Engineer: The target is LGFP repeat-containing protein from Microbacterium, and the binder is a nanobody. Both are numbered sequentially along the chains given here.

Target sequence: QYPTGPVVCGKLQDGCYQNFQGGAISWTESTGAWETHGVIRTYWRAQDFERGEMGYPTGAVKQMSDAAEQSFQGGTARWDAQTDSVSLIR
Starting binder sequence: QVQLQESGGGLVQAGGSLRLSCAASGNIASLIEIGWYRQAPGKEREFVAAIFRGGSTYYADSVKGRFTISRDNAKNTVYLQMNSLKPEDTAVYYCASDFERYWGQGTQVTVSS

Predicted starting complex, target first:
Amino acid sequence: QYPTGPVVCGKLQDGCYQNFQGGAISWTESTGAWETHGVIRTYWRAQDFERGEMGYPTGAVKQMSDAAEQSFQGGTARWDAQTDSVSLIR
Amino acid sequence: QVQLQESGGGLVQAGGSLRLSCAASGNIASLIEIGWYRQAPGKEREFVAAIFRGGSTYYADSVKGRFTISRDNAKNTVYLQMNSLKPEDTAVYYCASDFERYWGQGTQVTVSS
Repeated sequence: QYPTGPVVCGKLQDGCYQNFQGGAISWTESTGAWETHGVIRTYWRAQDFERGEMGYPTGAVKQMSDAAEQSFQGGTARWDAQTDSVSLIR
Repeated sequence: QVQLQESGGGLVQAGGSLRLSCAASGNIASLIEIGWYRQAPGKEREFVAAIFRGGSTYYADSVKGRFTISRDNAKNTVYLQMNSLKPEDTAVYYCASDFERYWGQGTQVTVSS
């Protein structure tokens, strides 16, 4: 993937991000760098990214046969294939 | 490939309503996600609302309770019903699909006091 924008820093918790063709990488010193994309990233954006209750991503997407999950500081985002929806699990 | 075209923008007084349309030239039912974004002069583009193929909807906090996104596959169109409009809603509104892969050209919404 190629970047589609510059590195942007100065976010909450001294965080940074950079957009790419398929998603974005976001990081802080404490969380490390993690990529977000697709439906989970749309959900995170709707929750106001790092400014909302989710905070920053803290892990990679875990793919399952009927779901996908990704951990964030404020909980785990889970996409459910049957409902085609994303929710936050605390 | 899908082409998207917004319409329905215009000038409206605060407290008023507008309904934006996003017409697709391709098969809208095949799109995973369709959303609305807006950009005011001198500001970054911001997310407004999204609807998934399965019907789930998501909204930015600033528009919850005032805006409603909906989808009509038979008309190949996504709508944004905007109620209780405020001057802060003034922006060019864009529809985009499949995680910003396809973009429309934008439609201007101006809310006057």

Analyst: Every structure, contact and outcome discussed here is a structural model's computed estimate, plausible but not confirmed by any measurement.

Engineer: The first variant makes three changes in the binder's CDR2: F52L, G54K and S56Q. Are they likely to strengthen binding together?

Analyst: Yes, likely; the model predicts a plain gain. In the start, the binder's Phe52 packs against the target's Val39, Thr42 and Asp84. Leu52 keeps Val39 and Asp84 but gives up Thr42. Gly54 hydrogen-bonds to Asp84 through its backbone, whereas the Lys54 side chain reaches the backbone of Ala81. Ser56 trades a hydrogen bond to the Asp84 backbone for Gln56's packing on Asp84 and Ser85. The longer side chains at 54 and 56 may simply reach more of the target, but the three changes can't be separated. All three enter the baseline.

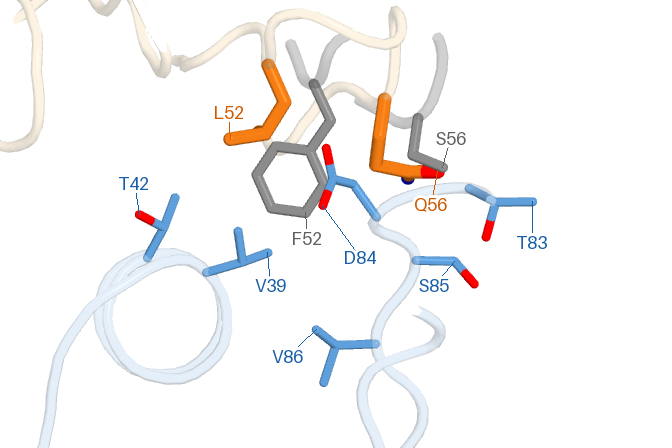
Close-up of F52L and S56Q, with the old side chains gray, the new ones orange and the target's Val39, Thr42, Thr83, Asp84, Ser85 and Val86 blue. Here and below, any dashes link polar atoms that lie close in one sampled model; some don't hold up in repeat predictions, and the text doesn't count them.

Engineer: Staying in CDR2, do L52F, Q56T and Y58F strengthen the binding of the binder to the target?

Analyst: No, predicted binding gets much weaker. In the baseline, Leu52 packs on Val39 and Asp84, and Gln56 on Asp84 and Ser85. Tyr58 covers Val39, Thr42 and Tyr43 while its side chain hydrogen-bonds to the backbones of Asp84 and Val86. With the changes, the model can't place any of the three residues reliably. Y58F removes a hydroxyl that was hydrogen bonding, but this variant alone can't say which change does the harm. The baseline stands.

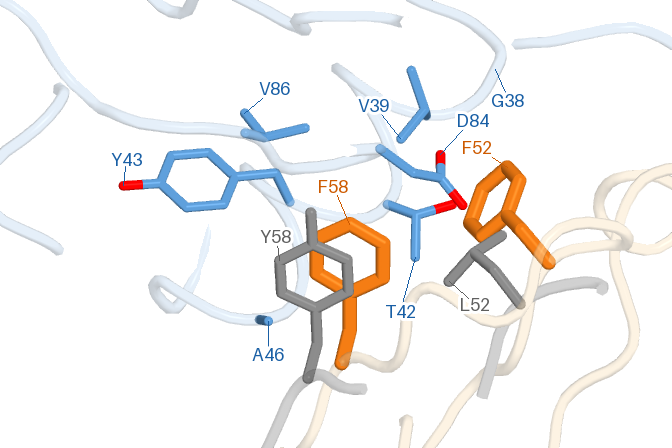
Close-up of L52F and Y58F beside the target's Gly38, Val39, Thr42, Tyr43, Ala46, Asp84 and Val86.

Engineer: Give a verdict on L52S, K54R and Y58A, again all in CDR2: tighter, looser, or same binding?

Analyst: Looser, by a large predicted margin. Leu52 and Tyr58 supply the packing just described, and Lys54 holds the Ala81 backbone. In the variant, the model is unsure where the binder sits, so no replacement contacts can be read. Serine and alanine are much smaller than leucine and tyrosine, so lost packing is a reasonable inference, though the blame can't be divided. The baseline is unchanged.

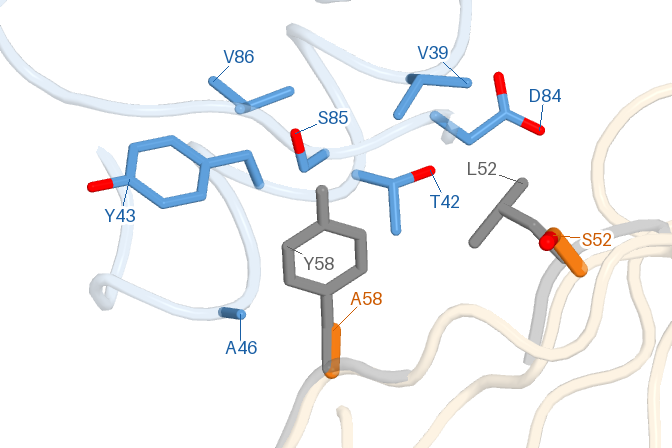
Close-up of L52S and Y58A, laid onto the earlier design's pose, with the target's Val39, Thr42, Tyr43, Ala46, Asp84, Ser85 and Val86.

Engineer: The next variant pairs two CDR2 changes, L52F and Y58K, with F99W in CDR3. Is the set likely to strengthen binding?

Analyst: No, it probably weakens it severely. Besides the CDR2 contacts, the baseline has Phe99 packing on the target's Gly38 and Val39. None of the three new side chains gets a dependable position. Lysine at 58 swaps an aromatic ring for a flexible positive charge, which may suit the packing around Thr42 and Tyr43 poorly. Tryptophan's own effect stays hidden among the other changes. Nothing is carried forward.

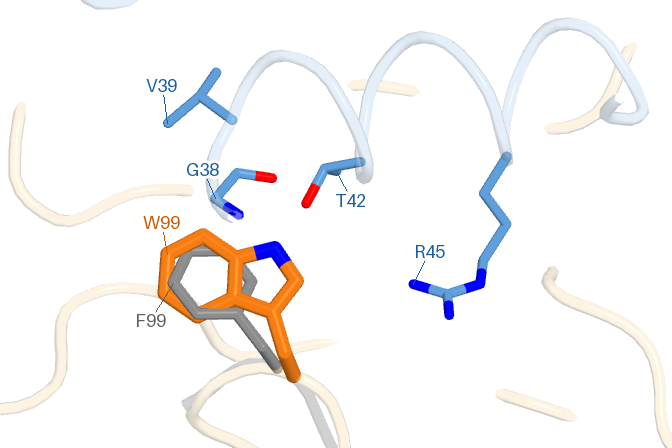
Close-up of F99W, laid onto the earlier design's pose, with the target's Gly38, Val39, Thr42 and Arg45.

Engineer: Does L52F, on its own, strengthen the binding of the binder to the target?

Analyst: No, predicted binding gets far weaker. Leu52 packs on Val39 and Asp84; for Phe52 the model settles on no clear placement. That is striking, because the starting design carries Phe52 and has a readable interface. The difference is its neighbors: the start has Gly54 and Ser56, the baseline Lys54 and Gln56. Perhaps the bulkier ring fits less well beside those larger side chains. L52F also appeared in two earlier losing variants, and this result shows it is enough to cause a large loss by itself. Leu52 stays.

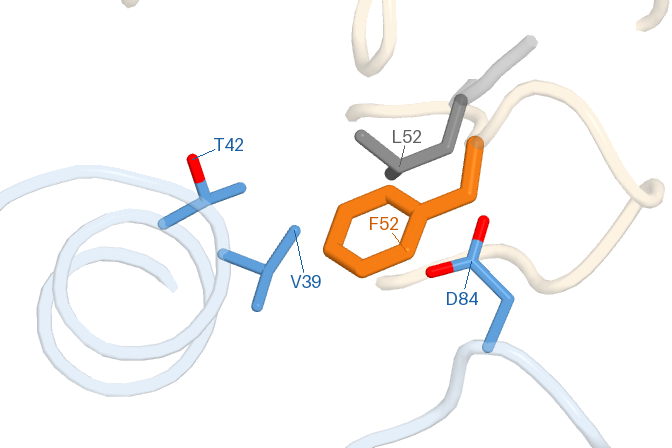
Close-up of L52F with the target's Val39, Thr42 and Asp84.

Engineer: Now CDR3. Give a verdict on E100Q: tighter, looser, or same binding?

Analyst: Tighter, plainly so in the prediction. Glu100 forms a salt bridge with the target's Arg45, and Gln100 replaces it with a hydrogen bond to the same residue. On contacts alone, losing a salt bridge hardly looks like a gain. One possible reason is that a neutral side chain costs less to strip of water than a charged one. The change joins the baseline.

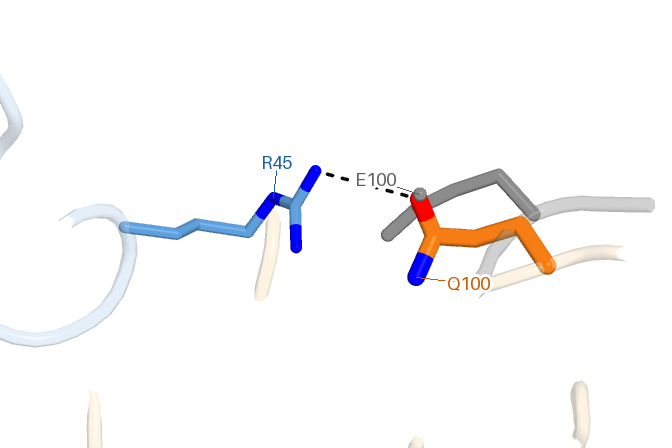
Close-up of E100Q with the target's Arg45.

Engineer: With Gln100 in place, is Y58F in CDR2 likely to strengthen binding?

Analyst: Yes, likely, by a plain margin. Tyr58 now packs on Tyr43 and Ala46 and hydrogen-bonds to the Val86 backbone. Phe58 loses that bond but packs on Thr42, Tyr43 and Ala46, while the binder's Gln56 picks up a hydrogen bond to the Val86 backbone. The nonpolar ring probably suits this packing, with Gln56 making up for the missing hydroxyl. Y58F was also part of the earlier losing trio with L52F and Q56T, so it is unlikely to have been the culprit there. Phe58 is now in the baseline.

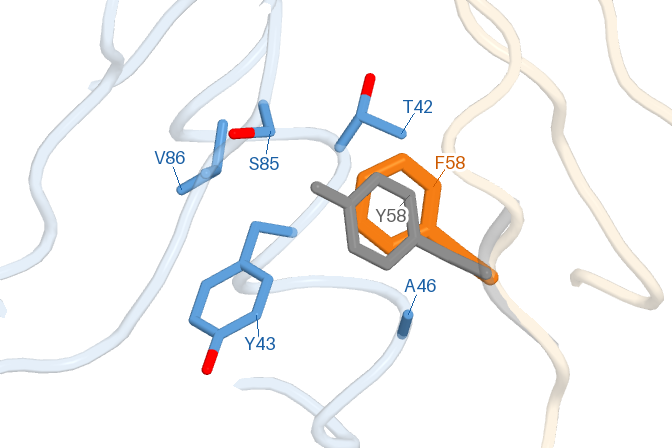
Close-up of Y58F with the target's Thr42, Tyr43, Ala46, Ser85 and Val86.

Engineer: Does R53Y, also in CDR2, strengthen the binding of the binder to the target?

Analyst: No, predicted binding gets weaker, a plain loss rather than a collapse. The listed contact is identical before and after: residue 53 hydrogen-bonds to Asp84 through its backbone, which doesn't depend on the side chain. The contacts therefore don't explain the result. Arginine's positive charge near Asp84 may help in a way they don't show. Arg53 remains.

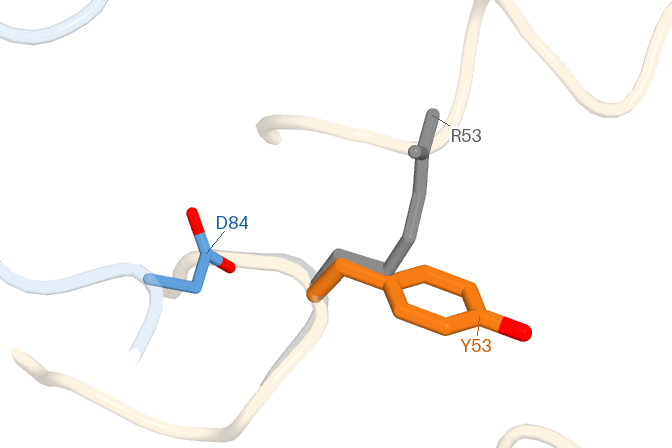
Close-up of R53Y with the target's Asp84.

Engineer: Give a verdict on Q56T in CDR2: tighter, looser, or same binding?

Analyst: Looser, again by a plain predicted margin. Gln56 packs on Ser85 and its side chain hydrogen-bonds to the Val86 backbone. Thr56 bonds to the Asp84 backbone instead and loses the packing on Ser85. Threonine is shorter, so it probably can't reach as far along the strand. The baseline keeps Gln56.

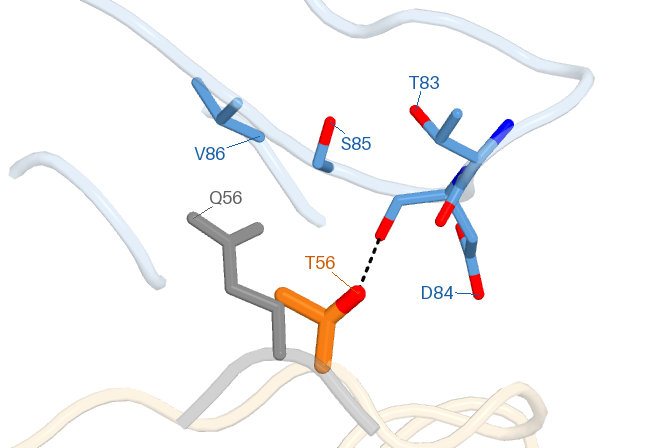
Close-up of Q56T with the target's Thr83, Asp84, Ser85 and Val86.

Engineer: Is F58P in CDR2 likely to strengthen binding?

Analyst: No, it probably weakens it drastically. Phe58 packs on Thr42, Tyr43 and Ala46, and the model finds no trustworthy position for Pro58. Proline is smaller, has no aromatic ring and restricts the backbone, so both the packing and the loop's shape may suffer. The baseline is untouched.

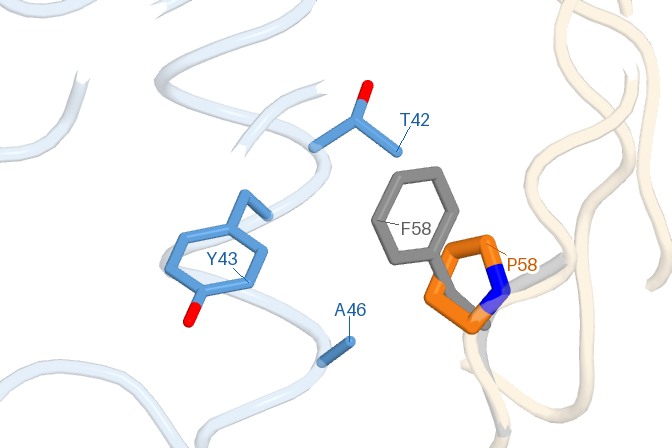
Close-up of F58P, laid onto the earlier design's pose, with the target's Thr42, Tyr43 and Ala46.

Engineer: Do I32L in CDR1 with A50G and K54Y in CDR2 strengthen the binding of the binder to the target?

Analyst: No, predicted binding gets much weaker. Ile32 and Ala50 make only marginal contact, with Val39 and Thr42 respectively. Lys54 does more: its side chain hydrogen-bonds to the Gln82 backbone and packs on Asp84, and its backbone also bonds to Asp84. In the variant, none of the three positions is modelled with certainty. Tyrosine lacks lysine's positive charge, which may matter beside Asp84, but the changes came together and no single one can be blamed. None is kept.

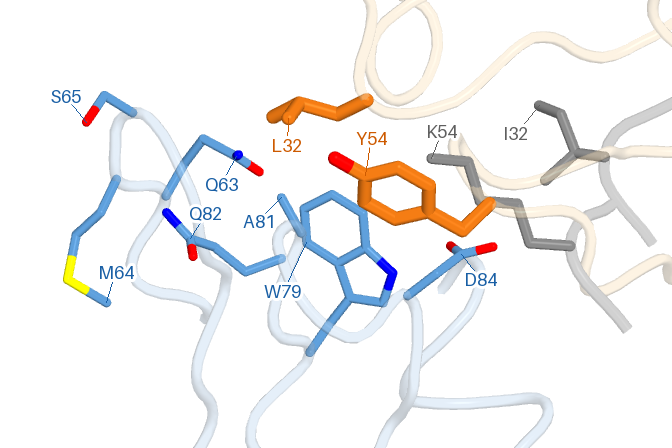
Close-up of I32L and K54Y with the target's Gln63, Met64, Ser65, Trp79, Ala81, Gln82 and Asp84.

Engineer: Back at position 52, give a verdict on L52K: tighter, looser, or same binding?

Analyst: Looser, with a large predicted loss. Leu52 packs on Val39 and Asp84, and Lys52 has no well-defined place in the model. A positive charge might seem welcome near Asp84, but lysine is a poor match for nonpolar Val39, which may outweigh that. Leu52 stays.

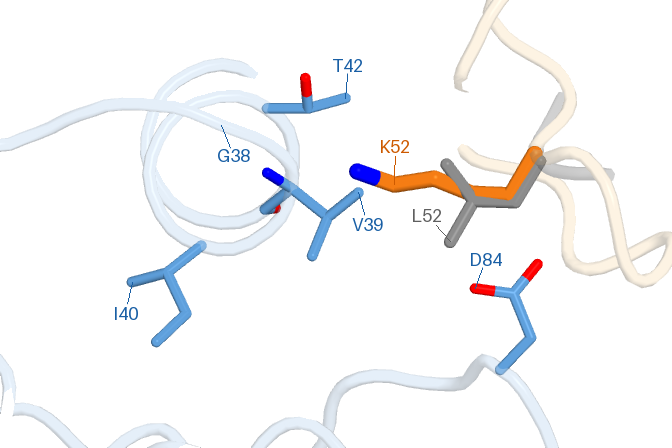
Close-up of L52K, laid onto the earlier design's pose, with the target's Gly38, Val39, Ile40, Thr42 and Asp84.

Engineer: Is L52H likely to strengthen binding?

Analyst: No, it probably weakens it, and badly. The same packing on Val39 and Asp84 is at stake, and His52 gets no reliable pose. Histidine is more polar than leucine, so it is probably a weaker partner for Val39. The baseline holds.

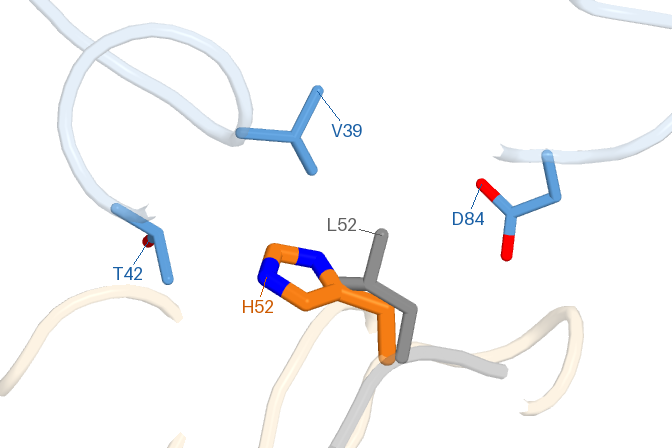
Close-up of L52H, laid onto the earlier design's pose, with the target's Val39, Thr42 and Asp84.

Engineer: Does K54G in CDR2 strengthen the binding of the binder to the target?

Analyst: No, predicted binding stays about the same. Gly54 keeps the backbone hydrogen bond to Asp84 but loses the lysine side chain's bond to the Gln82 backbone and its packing on Asp84. The binder's Arg53 also loses its backbone bond to Asp84. Lys54's contacts probably add little overall, perhaps because a flexible, exposed side chain gains little by being held still. With no predicted advantage, the change isn't adopted, and Lys54 stays.

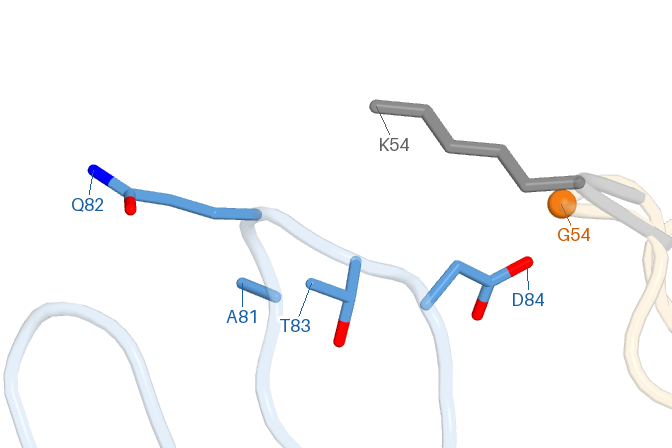
Close-up of K54G with the target's Ala81, Gln82, Thr83 and Asp84.

Engineer: In CDR3, give a verdict on F99G: tighter, looser, or same binding?

Analyst: Looser, by a wide predicted margin. Phe99 packs on Gly38 and Val39, while Gly99 makes no lasting contact with the target. Glycine has no side chain to fill the space, so the loss of nonpolar packing is the likely reason. Phe99 remains in the baseline.

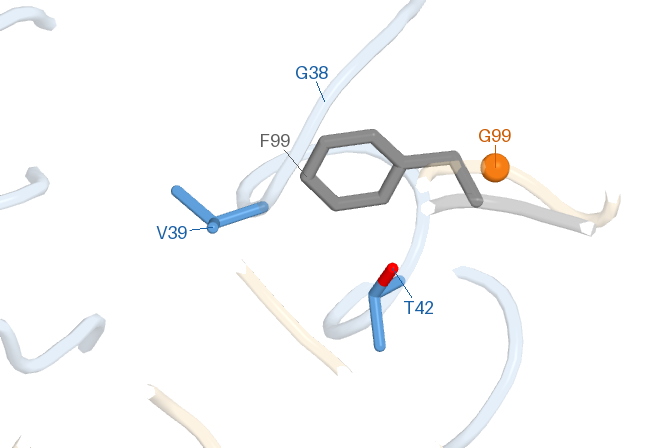
Close-up of F99G with the target's Gly38, Val39 and Thr42.

Engineer: Is F99E likely to strengthen binding?

Analyst: No, it probably weakens it greatly. Here the new residue does make contacts: Glu99 packs on His37 and Gly38, and its side chain hydrogen-bonds to the Gly38 backbone. What disappears is the packing on Val39. The new bond apparently doesn't repay swapping a nonpolar ring for a charged group. Phe99 is retained.

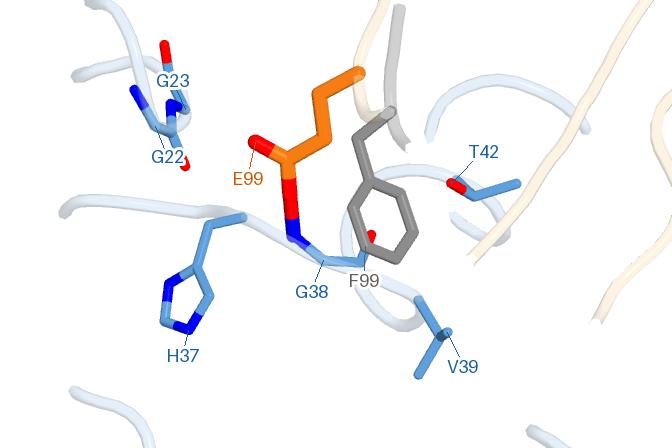
Close-up of F99E with the target's Gly22, Gly23, His37, Gly38, Val39 and Thr42.

Engineer: Do L52I and F58P in CDR2, with Q100R in CDR3, strengthen the binding of the binder to the target?

Analyst: No, predicted binding gets far weaker. Leu52 and Phe58 lose their defined packing, and the hydrogen bond from Gln100 to Arg45 is no longer seen. F58P alone was already enough for a large loss. Arg100 would also bring a positive charge towards the positive Arg45, a likely mismatch, but neither it nor Ile52 can be judged separately here. The baseline stays put.

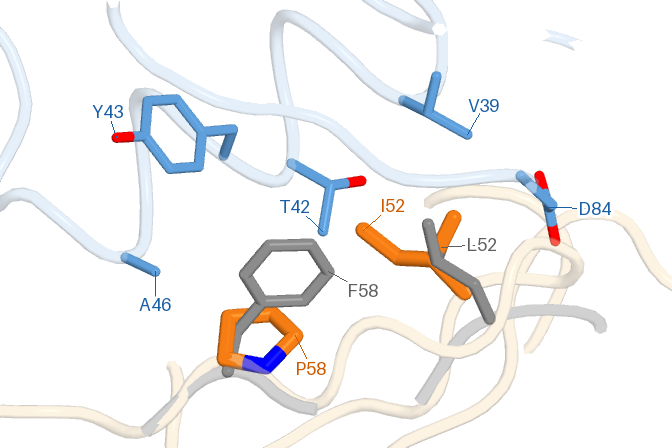
Close-up of L52I and F58P, laid onto the earlier design's pose, with the target's Val39, Thr42, Tyr43, Ala46 and Asp84.

Engineer: Give a verdict on L52Y: tighter, looser, or same binding?

Analyst: Looser, and the predicted loss is large. Leu52's packing on Val39 and Asp84 gives way to a Tyr52 that the model can't position clearly. Tyrosine is bulkier and carries a polar hydroxyl, so it may not fit where leucine does. Leu52 is kept.

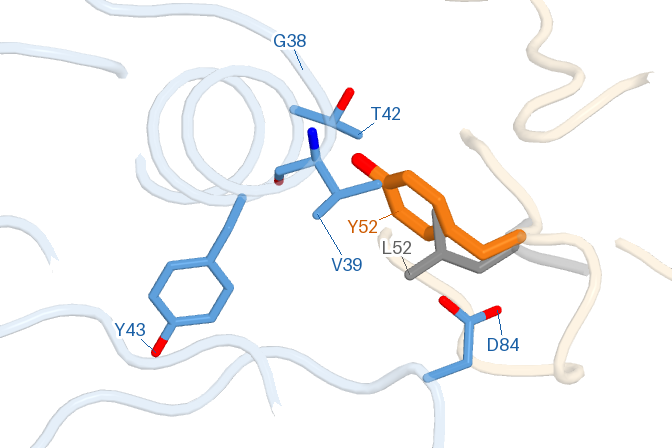
Close-up of L52Y, laid onto the earlier design's pose, with the target's Gly38, Val39, Thr42, Tyr43 and Asp84.

Engineer: Which design is best overall, then?

Analyst: The baseline as it now stands, with F52L, G54K, S56Q, Y58F and E100Q relative to the start. It is predicted to bind far better than the starting design, and its interface is modelled with confidence.

Final binder sequence: QVQLQESGGGLVQAGGSLRLSCAASGNIASLIEIGWYRQAPGKEREFVAAILRKGQTFYADSVKGRFTISRDNAKNTVYLQMNSLKPEDTAVYYCASDFQRYWGQGTQVTVSS

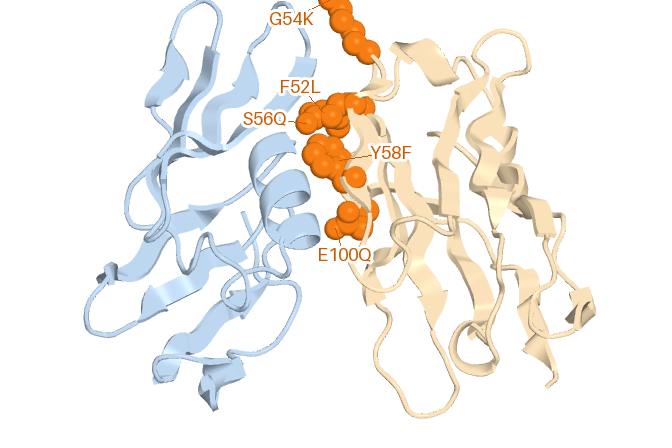
The whole final complex, with the target pale blue, the binder pale orange and the side chains that differ from the start shown as orange spheres.

Engineer: What does this target want from a binder?

Analyst: The predictions favor a nonpolar core flanked by polar contacts. At position 52, leucine packs on Val39 and Asp84, and phenylalanine, tyrosine, histidine and lysine each cost a great deal when tried alone. That preference depends on context, since the start has Phe52 beside smaller neighbors. At 99, phenylalanine covers Gly38 and Val39; glycine and glutamate are to be avoided, while tryptophan was never tested alone. At 58, phenylalanine against Thr42, Tyr43 and Ala46 is favored over tyrosine, and proline is strongly disfavored.

Around that core, position 56 favors glutamine, long enough to pack on Ser85 and bond to the Val86 backbone, over threonine. Position 100 favors neutral glutamine facing Arg45 over glutamate, even though glutamate forms a salt bridge. Arginine at 53 is preferred to tyrosine, for reasons the contacts don't show. Position 54 is more forgiving: lysine and glycine come out about equal, and tyrosine was tried only in company. The framework's Phe47, packing on Arg45 and Ala46, and CDR1's Glu33, hydrogen-bonded to Thr42, complete the modelled interface, but neither was varied.

The broader lesson is that a new hydrogen bond or charge near this site doesn't make up for lost nonpolar packing at 52 or 99, at least as the model sees it.